# Mutating an antibody against an ArsR family regulator

The target is an ArsR family transcriptional regulator from Sphingomonadales: MASSAKTIRAKVLAVVASSGEAGVIGDDVANALDLHVTQVRSRLSELVAGKKVADSKKRRKGASGRSGCVWVLPEFAPADNDNDTQDGAA

Starting antibody Fv (heavy H: and light L: chains, each numbered sequentially): VH: QVQLVQSGAEVVKPGASVKVSCKASGYDIELFSMHWVRQAPGQGLEWIGSILPLVDSTNYAQKFQGRATLTVDTSISTAYMELSRLRSDDTAVYYCTRPDFTKSGKRAVWGKGTTVTVSS VL: DIVMTQTPLSLSVTPGQPASISCKSSQSLVDIFGDNYLSWYLQKPGQSPQSLIYKGSNRVSGVPDRFSGSGSGTDFTLKISRVEAEDVGVYYCGQTVGFTLTFGSGTKVEIK

Co-folded model of the target and the binder:
């Protein structure tokens, strides 16, 4: 397979999309794609900057025991506007 | 403000196809799934399918697999539902909706509906 | 496909009295974080559906507090503490797991 950043980014996005509202952490994506987690983090960072992946504001422990951000598609993420919701406001 | 504006009523003959449009404003149609729901006269709500342009994903209820086609033209912020080989029991109001999957509830929106009448 | 079973099919209520609607799903709708992907909708006569409750128990902004949702997993309830004339219509539950949206058969609420 051609292993460009664009190709890997598309695969990362597909894994996030398939996770639905439950979402995935970086370790899950790395395992699903048989990639090192550092490659996955780079692609997730790019997808977040492009607003194609969002932080669910939830955390989950990975296989390493470390807490990771649960990534989701934008439609499953909390609203960014304080008028809608915010942690501790509701 | 987020709005979904649907195309006007259609009267079509059995065996034909119909294509209903749904123009979204106030948000990026590429990033959120669009769902289609219909309601026959005197009946309940029936989900047809969904489309998420971001990942070219479509899902169809089993009943509509092979007859319904969902598309989105992101350049004009418009979703389409096409239903082929129409029968009289396809007479219904067809809605587009962007459900809210977040806790805020403020992002849910429904179109006003498009009446499709299948008449010989 | 997830099947949503809604009871009763119709409900005739004296104004000011409570109403209760049950919705059962063929599969659990709760995720590992405890969120239930079940919504309630009201369709008033001649109108498109409107959202009332999301994630099992959360009122949509602007919905009166006489509406409450409860339940988890497979069993959900919508309660109206005091039914008013404006509450007349058909109530639907709908599951929102993944990219699907499956509705119950509806409960018609009338004033007697």
């Amino acid at each position: 397979m051609a292993s460009s950043a664009k190709t890997i980014r598309a695969k990362v996005l597909a894994v996030v999309a398939s996770s639905g509202e439950a979402g995935v952490i970086g370790d899950d994506v790395a395992n699903a794609l048989d990639l090192h987690v550092t490659q996955v983090r780079s692609r997730l960072s790019e997808l977040v900057a492009g607003k194609k992946v969002a932080d669910s504001k939830k955390r989950r422990k990975g296989a390493s025991g470390r807490s990771g951000c649960v990534w989701v598609l934008p439609e499953f993420a909390p609203a960014d506007n304080d008028n809608d919701t915010q942690d501790g406001a509701a | 403000q987020v709005q979904l504006v649907q195309s006007g009523a259609e009267v079509v003959k059995p065996g034909a196809s119909v294509k209903v449009s749904c123009k979204a404003s106030g948000y990026d149609i590429e990033l959120f799934s669009m769902h289609w729901v219909r309601q026959a006269p005197g009946q309940g709500l029936e989900w047809i399918g969904s489309i998420l342009p971001l990942v070219d994903s479509t899902n169809y209820a089993q009943k509509f697999q092979g007859r319904a086609t969902l598309t989105v033209d992101t350049s004009i912020s418009t979703a389409y539902m096409e239903l082929s080989r129409l029968r009289s029991d396809d007479t219904a109001v067809y809605y587009c909706t962007r459900p809210d999957f977040t806790k805020s509830g403020k992002r849910a929106v429904w179109g006003k509906g498009t009446t499709v009448t299948v008449s010989s | 496909d997830i099947v949503m079973t809604q009871t009763p099919l119709s409900l005739s209520v004296t104004p000011g009295q409570p109403a209760s609607i049950s919705c059962k799903s063929s599969q659990s709708l709760v995720d590992i974080f405890g969120d239930n992907y079940l919504s309630w909708y009201l369709q008033k006569p001649g109108q498109s559906p409107q959202s009332l409750i999301y994630k099992g128990s959360n009122r949509v902004s602007g919905v009166p507090d006489r509406f409450s949702g409860s339940g988890s997993g497979t069993d959900f309830t919508l309660k109206i503490s005091r039914v008013e004339a404006e509450d007349v219509g058909v109530y639907y539950c709908g599951q929102t797991v993944g990219f699907t949206l499956t509705f119950g058969s509806g409960t018609k609420v009338e004033i007697k």

Every structure and outcome here comes from computation, with nothing measured at the bench.

1. What happens to binding when the antibody carries H:K106->Q and H:R107->K? Result: Predicted binding deteriorates sharply. In the starting CDR-H3 loop, H:R107 hydrogen-bonds to the backbone of target A77, while H:K106 grazes N83 and D84 (unprefixed residues are always the target's). The mutant cannot be placed reliably on the target. Lysine may fail to reproduce arginine's hydrogen bond, but either mutation could be responsible, and both are dropped.

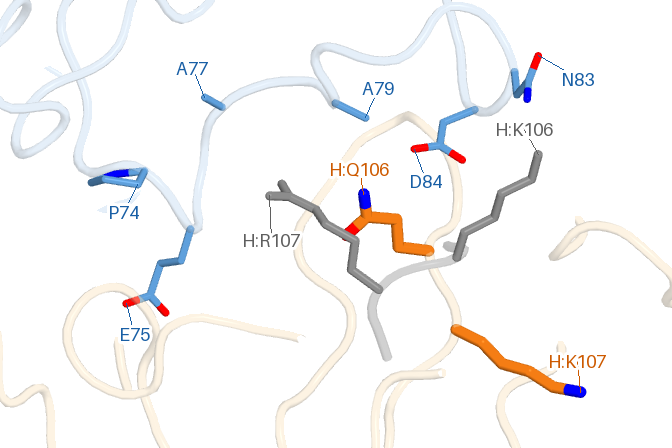
H:R107->K and H:K106->Q are laid onto the earlier pose near A77, N83 and D84, with old side chains gray, new ones orange and target residues blue. These views use one predicted model apiece and draw its polar contacts as dashes; only those that persist from model to model count as bonds in the text.

2. Does binding get worse or better with H:S33->N and L:V97->I? Result: Worse, according to the prediction. In CDR-H1, asparagine keeps serine's backbone and side-chain hydrogen bonds to E75 and adds packing against it. In CDR-L3, isoleucine loses valine's faint touch on E21. These contacts do not explain the decline, and the starting design stays.

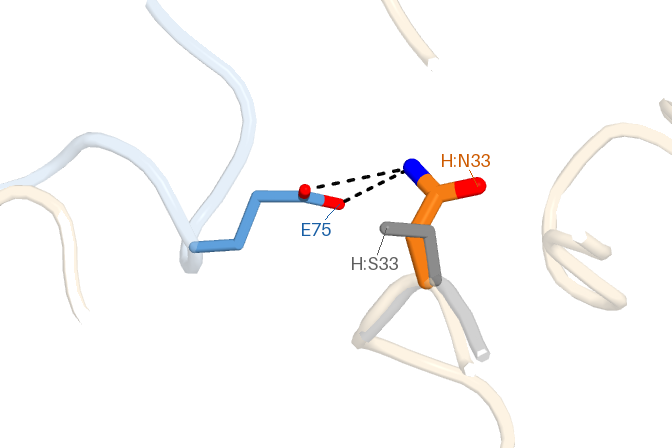
H:S33->N is shown beside target E75.

3. Which word fits binding with L:V97->K, stronger or weaker? Result: Neither; it is predicted to be about equal. A lysine in CDR-L3 could in principle pair with acidic E21, but it only brushes that residue, as valine does. No salt bridge forms, and the mutation is not kept.

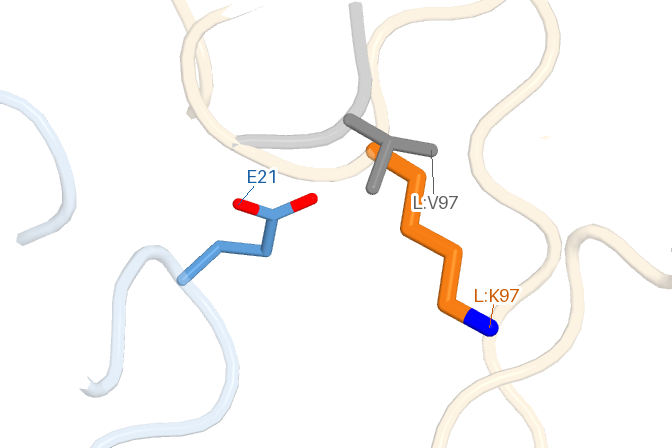
L:V97->K is shown with target E21.

4. Is the H:F101->K design expected to keep, gain or lose binding? Result: It is expected to gain. The CDR-H3 phenylalanine rests against E75 and F76. Lysine still lies against F76 and forms a salt bridge with E21. Its long hydrocarbon stem and charged tip seem to suit a spot where an aromatic ring neighbors an acid. This becomes the best design so far.

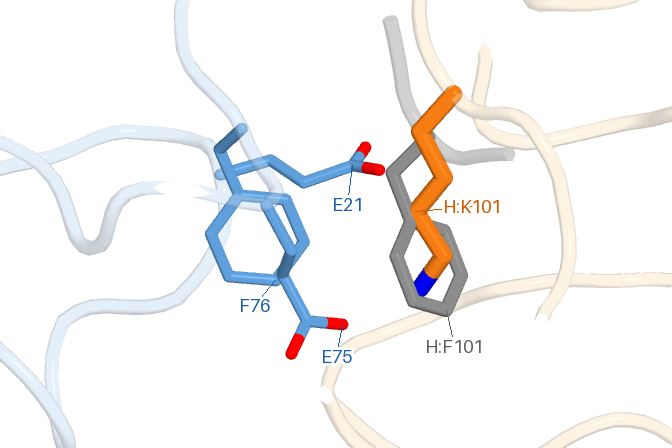
H:F101->K appears among target E21, E75 and F76.

5. Are H:Y27->F and H:L31->D together enhancing, neutral or detrimental to affinity? Result: Strongly detrimental, as modelled. In CDR-H1, H:Y27 has no stable target contact, and H:L31 skims K51, K52, P74 and E75. The mutant has no dependable pose. Aspartate might be repelled by E75, or losing the tyrosine hydroxyl might unsettle the loop. Neither mutation is retained.

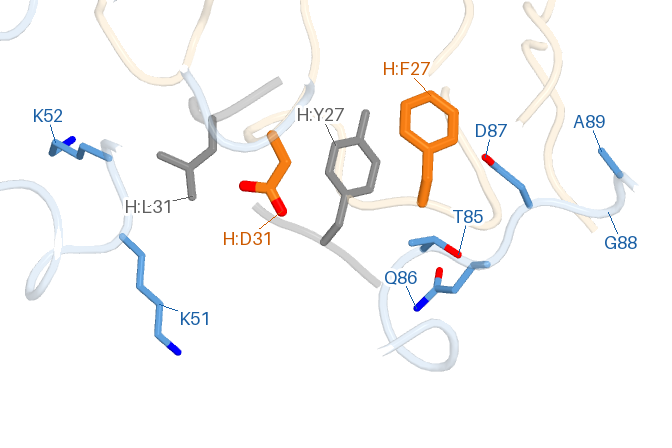
H:L31->D and H:Y27->F are shown with target K51, K52 and T85 through A89.

6. How does binding respond to H:F32->Y? Result: Predicted binding stays about level. The pose shifts, yet tyrosine sits against P74 and E75 just as phenylalanine does. The shared ring appears to be what counts at this CDR-H1 position, with little added by the hydroxyl. The best design so far is unchanged.

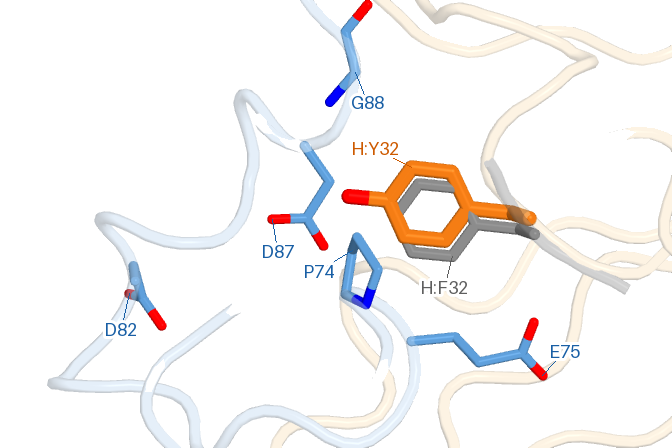
H:F32->Y is shown with target P74, E75, D82, D87 and G88.

7. Is binding worse or better with H:P99->R? Result: Better, the prediction says. The CDR-H3 proline makes no lasting contact, whereas arginine reaches E75 to form a salt bridge. Elsewhere, L:K55 gains a salt bridge with E21 and H:F32 loses its packing on P74. Pairing the target's acids plausibly outweighs that loss, and the mutation is carried forward.

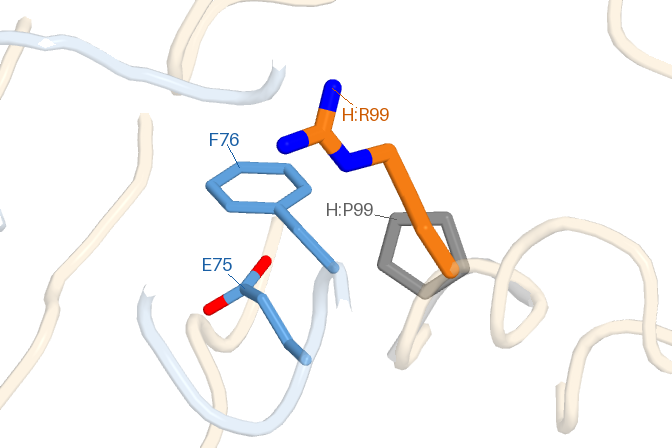
H:P99->R appears beside target E75 and F76.

8. Stronger or weaker: which describes binding with H:F32->Y, H:D100->R and L:F33->N? Result: Stronger, as computed. In CDR-L1, L:N33 trades phenylalanine's packing on K58 for hydrogen bonds to R60 and the A22 backbone, a natural role for an amide. In CDR-H3, H:R100 leans on D87, where aspartate had no steady partner, and H:Y32 covers P74 as well as E75. The pose shifts, H:L54 reaches L73, and H:K106 forms a salt bridge with E21. No single mutation can take the credit, and all three are kept.

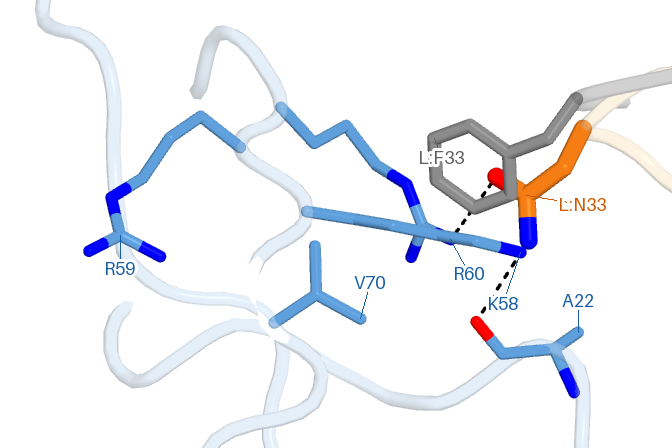
L:F33->N is shown with target A22, K58, R59, R60 and V70.

9. Should we expect H:L31->M, H:T102->D and L:F99->A to keep, gain or lose binding? Result: A large loss is expected. In CDR-H1, methionine firms up a glancing contact with K52, but in CDR-H3, aspartate loses threonine's light touches on A79, T85 and D87. In CDR-L3, alanine gives up all of phenylalanine's packing on L73, E75 and F76, and H:L54 also leaves L73. The missing ring is a likely cause, though it is not isolated here. All three are discarded.

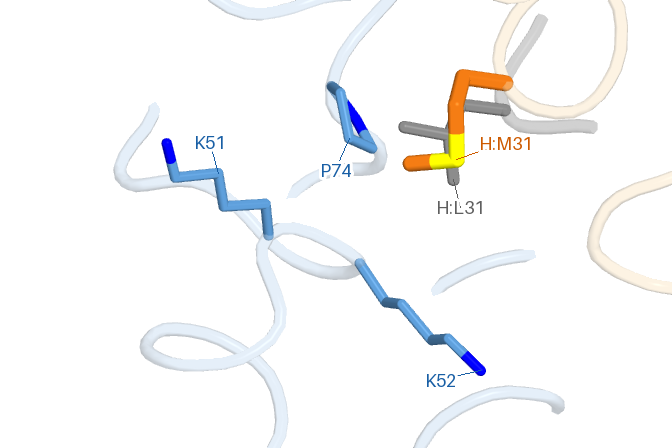
H:L31->M appears near target K51, K52 and P74.

10. How would you classify L:I32->S, L:D35->N and L:G98->P: enhancing, neutral or detrimental? Result: Neutral for predicted affinity. In CDR-L1, serine loses a faint touch on R60, and uncharged asparagine gives up the salt bridge with K58. L:D31 packing on A22, the L:N33 hydrogen bond to R60 and H:L54 packing on L73 also disappear. In CDR-L3, proline settles against G20 and F76, where glycine only grazed F76, which may compensate. The set is not adopted.

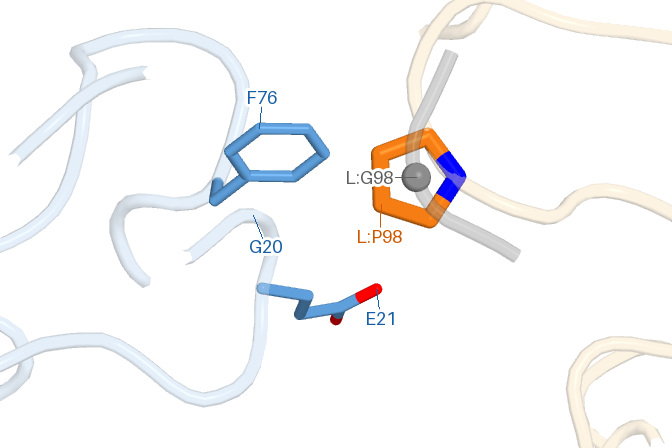
L:G98->P is shown with target G20, E21 and F76.

11. What becomes of binding with H:K106->H, L:D31->N and L:I32->S? Result: It is predicted to deteriorate. Histidine, shorter and mostly uncharged, only brushes E21 where lysine formed a salt bridge. The pose shifts, both mutated CDR-L1 residues lose touch with A22, L:N33 loses its hydrogen bonds to A22 and R60, and H:L54 leaves L73. The loosened light-chain loop may matter more than the lost charge, though the effects are entangled. None is kept.

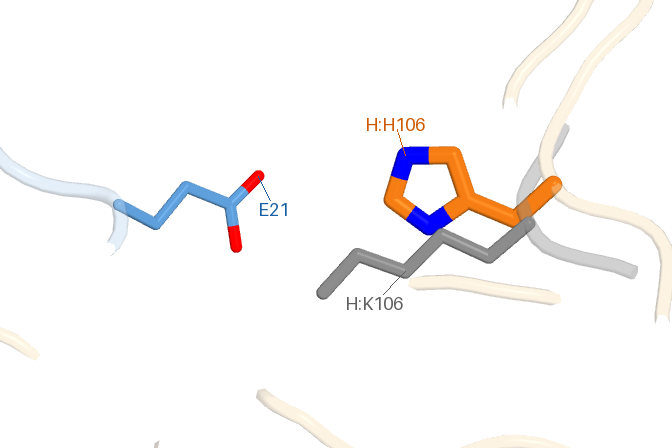
H:K106->H appears with target E21.

12. Do H:V55->P and H:R99->S make binding worse or better? Result: Worse, as modelled. In CDR-H2, proline preserves valine's packing on L13 and A17. H:R99 by now only skims E75 and F76, and serine loses even that. H:L52 replaces H:L54 against L73 and H:K103 meets N81, while L:F99 slips off E75. Removing a positive charge near the target's acids may be the cost, although proline could also strain its loop. Both are dropped.

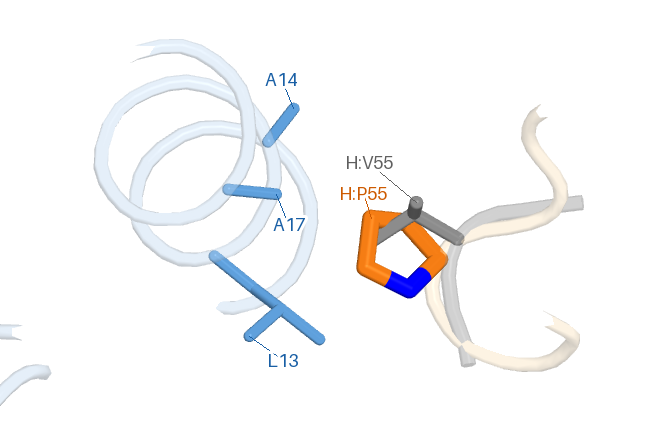
H:V55->P is shown against target L13, A14 and A17.

13. Is stronger or weaker the word for binding with H:L54->E? Result: Weaker, by prediction. This CDR-H2 leucine nestles against L13, K52 and L73. Glutamate keeps L13 and K52 but misses L73, and it forms no salt bridge with K52, which pairs with H:E30 instead. Even with that pair and new H:T102 packing on D84, a carboxylate seems poorly suited to this greasy patch. Leucine stays.

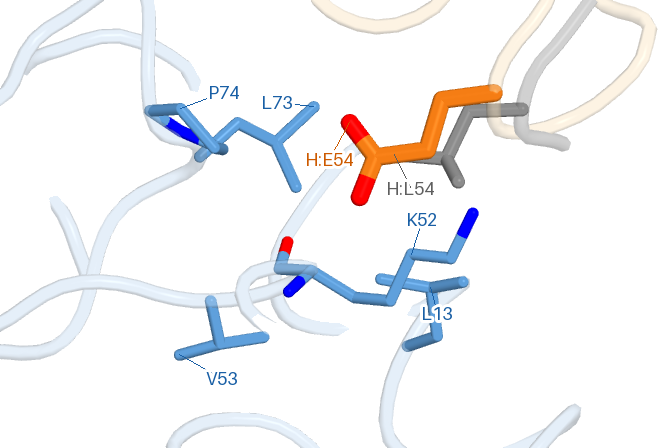
H:L54->E appears among target L13, K52, V53, L73 and P74.

14. With H:L54->P, H:V55->T and H:R100->L, is the antibody expected to keep, gain or lose binding? Result: It is expected to lose a great deal. Proline hardly reaches L13 and K52 and misses L73, while the more polar threonine holds L13 but loses A17. In CDR-H3, leucine exchanges arginine's packing on D87 for a slight touch on Q86. H:L52 picks up L73, but the eroded hydrophobic contact of CDR-H2 probably contributes to the fall. All three are rejected.

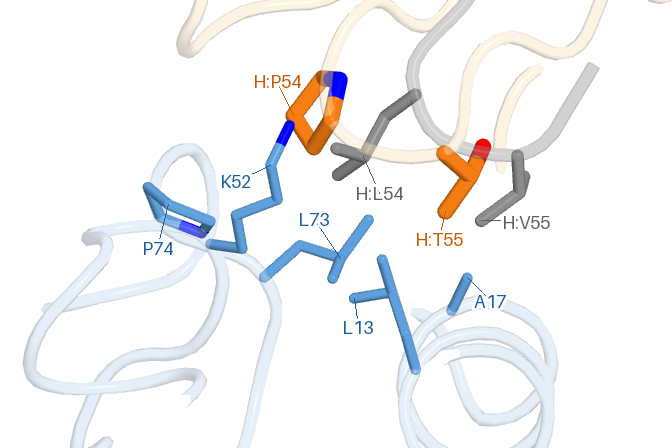
H:L54->P and H:V55->T are shown with target L13, A17, K52, L73 and P74.

15. Is the effect of H:K106->E with H:A108->Y enhancing, neutral or detrimental? Result: Enhancing for predicted affinity. The direct contacts of these CDR-H3 residues do not explain it: glutamate replaces a salt bridge to E21 with a like charge nearby, and neither alanine nor tyrosine holds the target. Elsewhere, H:R99 gains a salt bridge with E21 and L:F99 reaches A17, while H:L54 leaves L73. The benefit may come from this rearrangement, and both mutations are carried forward.

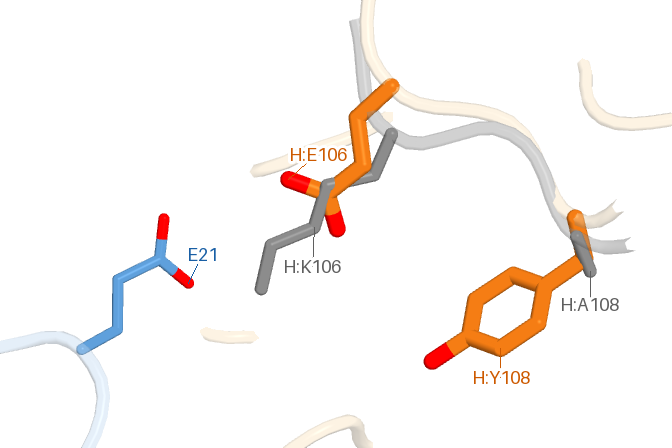
H:K106->E and H:A108->Y appear with target E21.

16. What does H:R100->E do to binding? Result: Computed binding stays about level. In the best design so far, this CDR-H3 arginine no longer has a stable target contact, and glutamate finds none either, which may be why reversing the charge is tolerated. The pose shifts, H:R99 switches its salt bridge from E21 to E75, and L:F99 leaves A17. Arginine is retained.

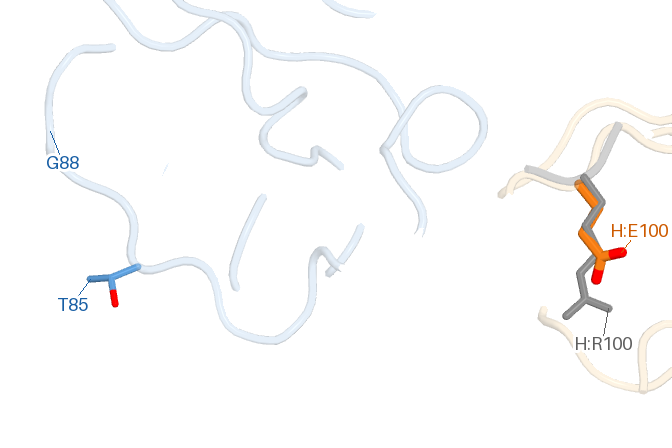
H:R100->E is shown with target T85 and G88.

17. Does L:F99->V leave binding worse or better? Result: Worse, in the prediction. The CDR-L3 phenylalanine spans A17, L73, E75 and F76, while valine holds none of them. Hydrophobicity alone appears insufficient here without the ring's reach and broad face, so phenylalanine stays.

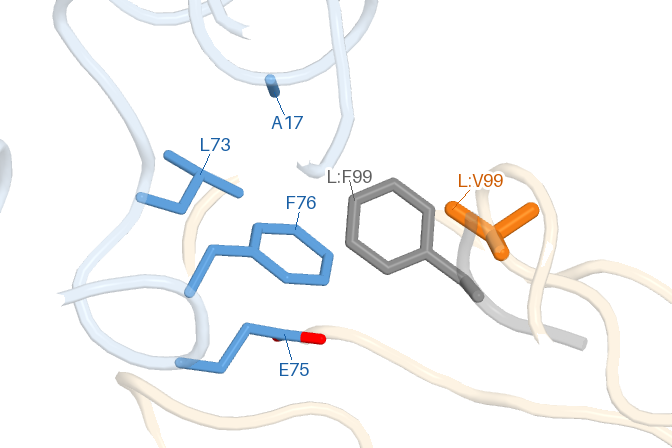
L:F99->V appears among target A17, L73, E75 and F76.

The overall best is design 15, which is predicted to bind far better than the start and has a confidently modelled interface. It carries H:F32->Y, H:P99->R, H:D100->R, H:F101->K, H:K106->E, H:A108->Y and L:F33->N.

Final sequence: VH: QVQLVQSGAEVVKPGASVKVSCKASGYDIELYSMHWVRQAPGQGLEWIGSILPLVDSTNYAQKFQGRATLTVDTSISTAYMELSRLRSDDTAVYYCTRRRKTKSGERYVWGKGTTVTVSS VL: DIVMTQTPLSLSVTPGQPASISCKSSQSLVDINGDNYLSWYLQKPGQSPQSLIYKGSNRVSGVPDRFSGSGSGTDFTLKISRVEAEDVGVYYCGQTVGFTLTFGSGTKVEIK

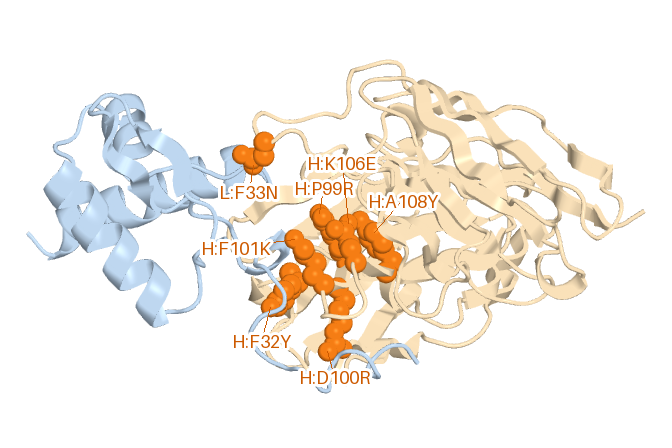
The final complex shows the target in pale blue, the antibody in pale orange and side chains that differ from the start as orange spheres.

For this target, the predictions favor long, positive side chains at H:R99 and H:K101, each of which helps as a single mutation. In the final model, both pair with E21 and lie against F76, and L:K55 also bridges to E21. Placement seems to matter more than net charge: lysine adds nothing at L:V97, glutamate is tolerated at H:R100, and H:E106 belongs to the best design despite sitting near E21.

They also favor hydrophobic residues with enough reach: the L:F99 ring across A17, L73, E75 and F76, H:L54 on L13 and K52, and H:V55 on L13 and A17. Either tyrosine or phenylalanine serves at H:Y32, beside P74 and E75. Small polar residues complete the interface, with H:S33 hydrogen-bonding to E75 and L:N33 to R60 and the A22 backbone. The L:D35 salt bridge with K58 appears more negotiable.

The clearest things to avoid, on these predictions, are shrinking L:F99 and putting an acid at H:L54. Combined mutations also suggest caution about shortening H:R99, pulling CDR-L1 away from A22, or repeating the paired changes at H:K106 and H:R107 or at H:Y27 and H:L31.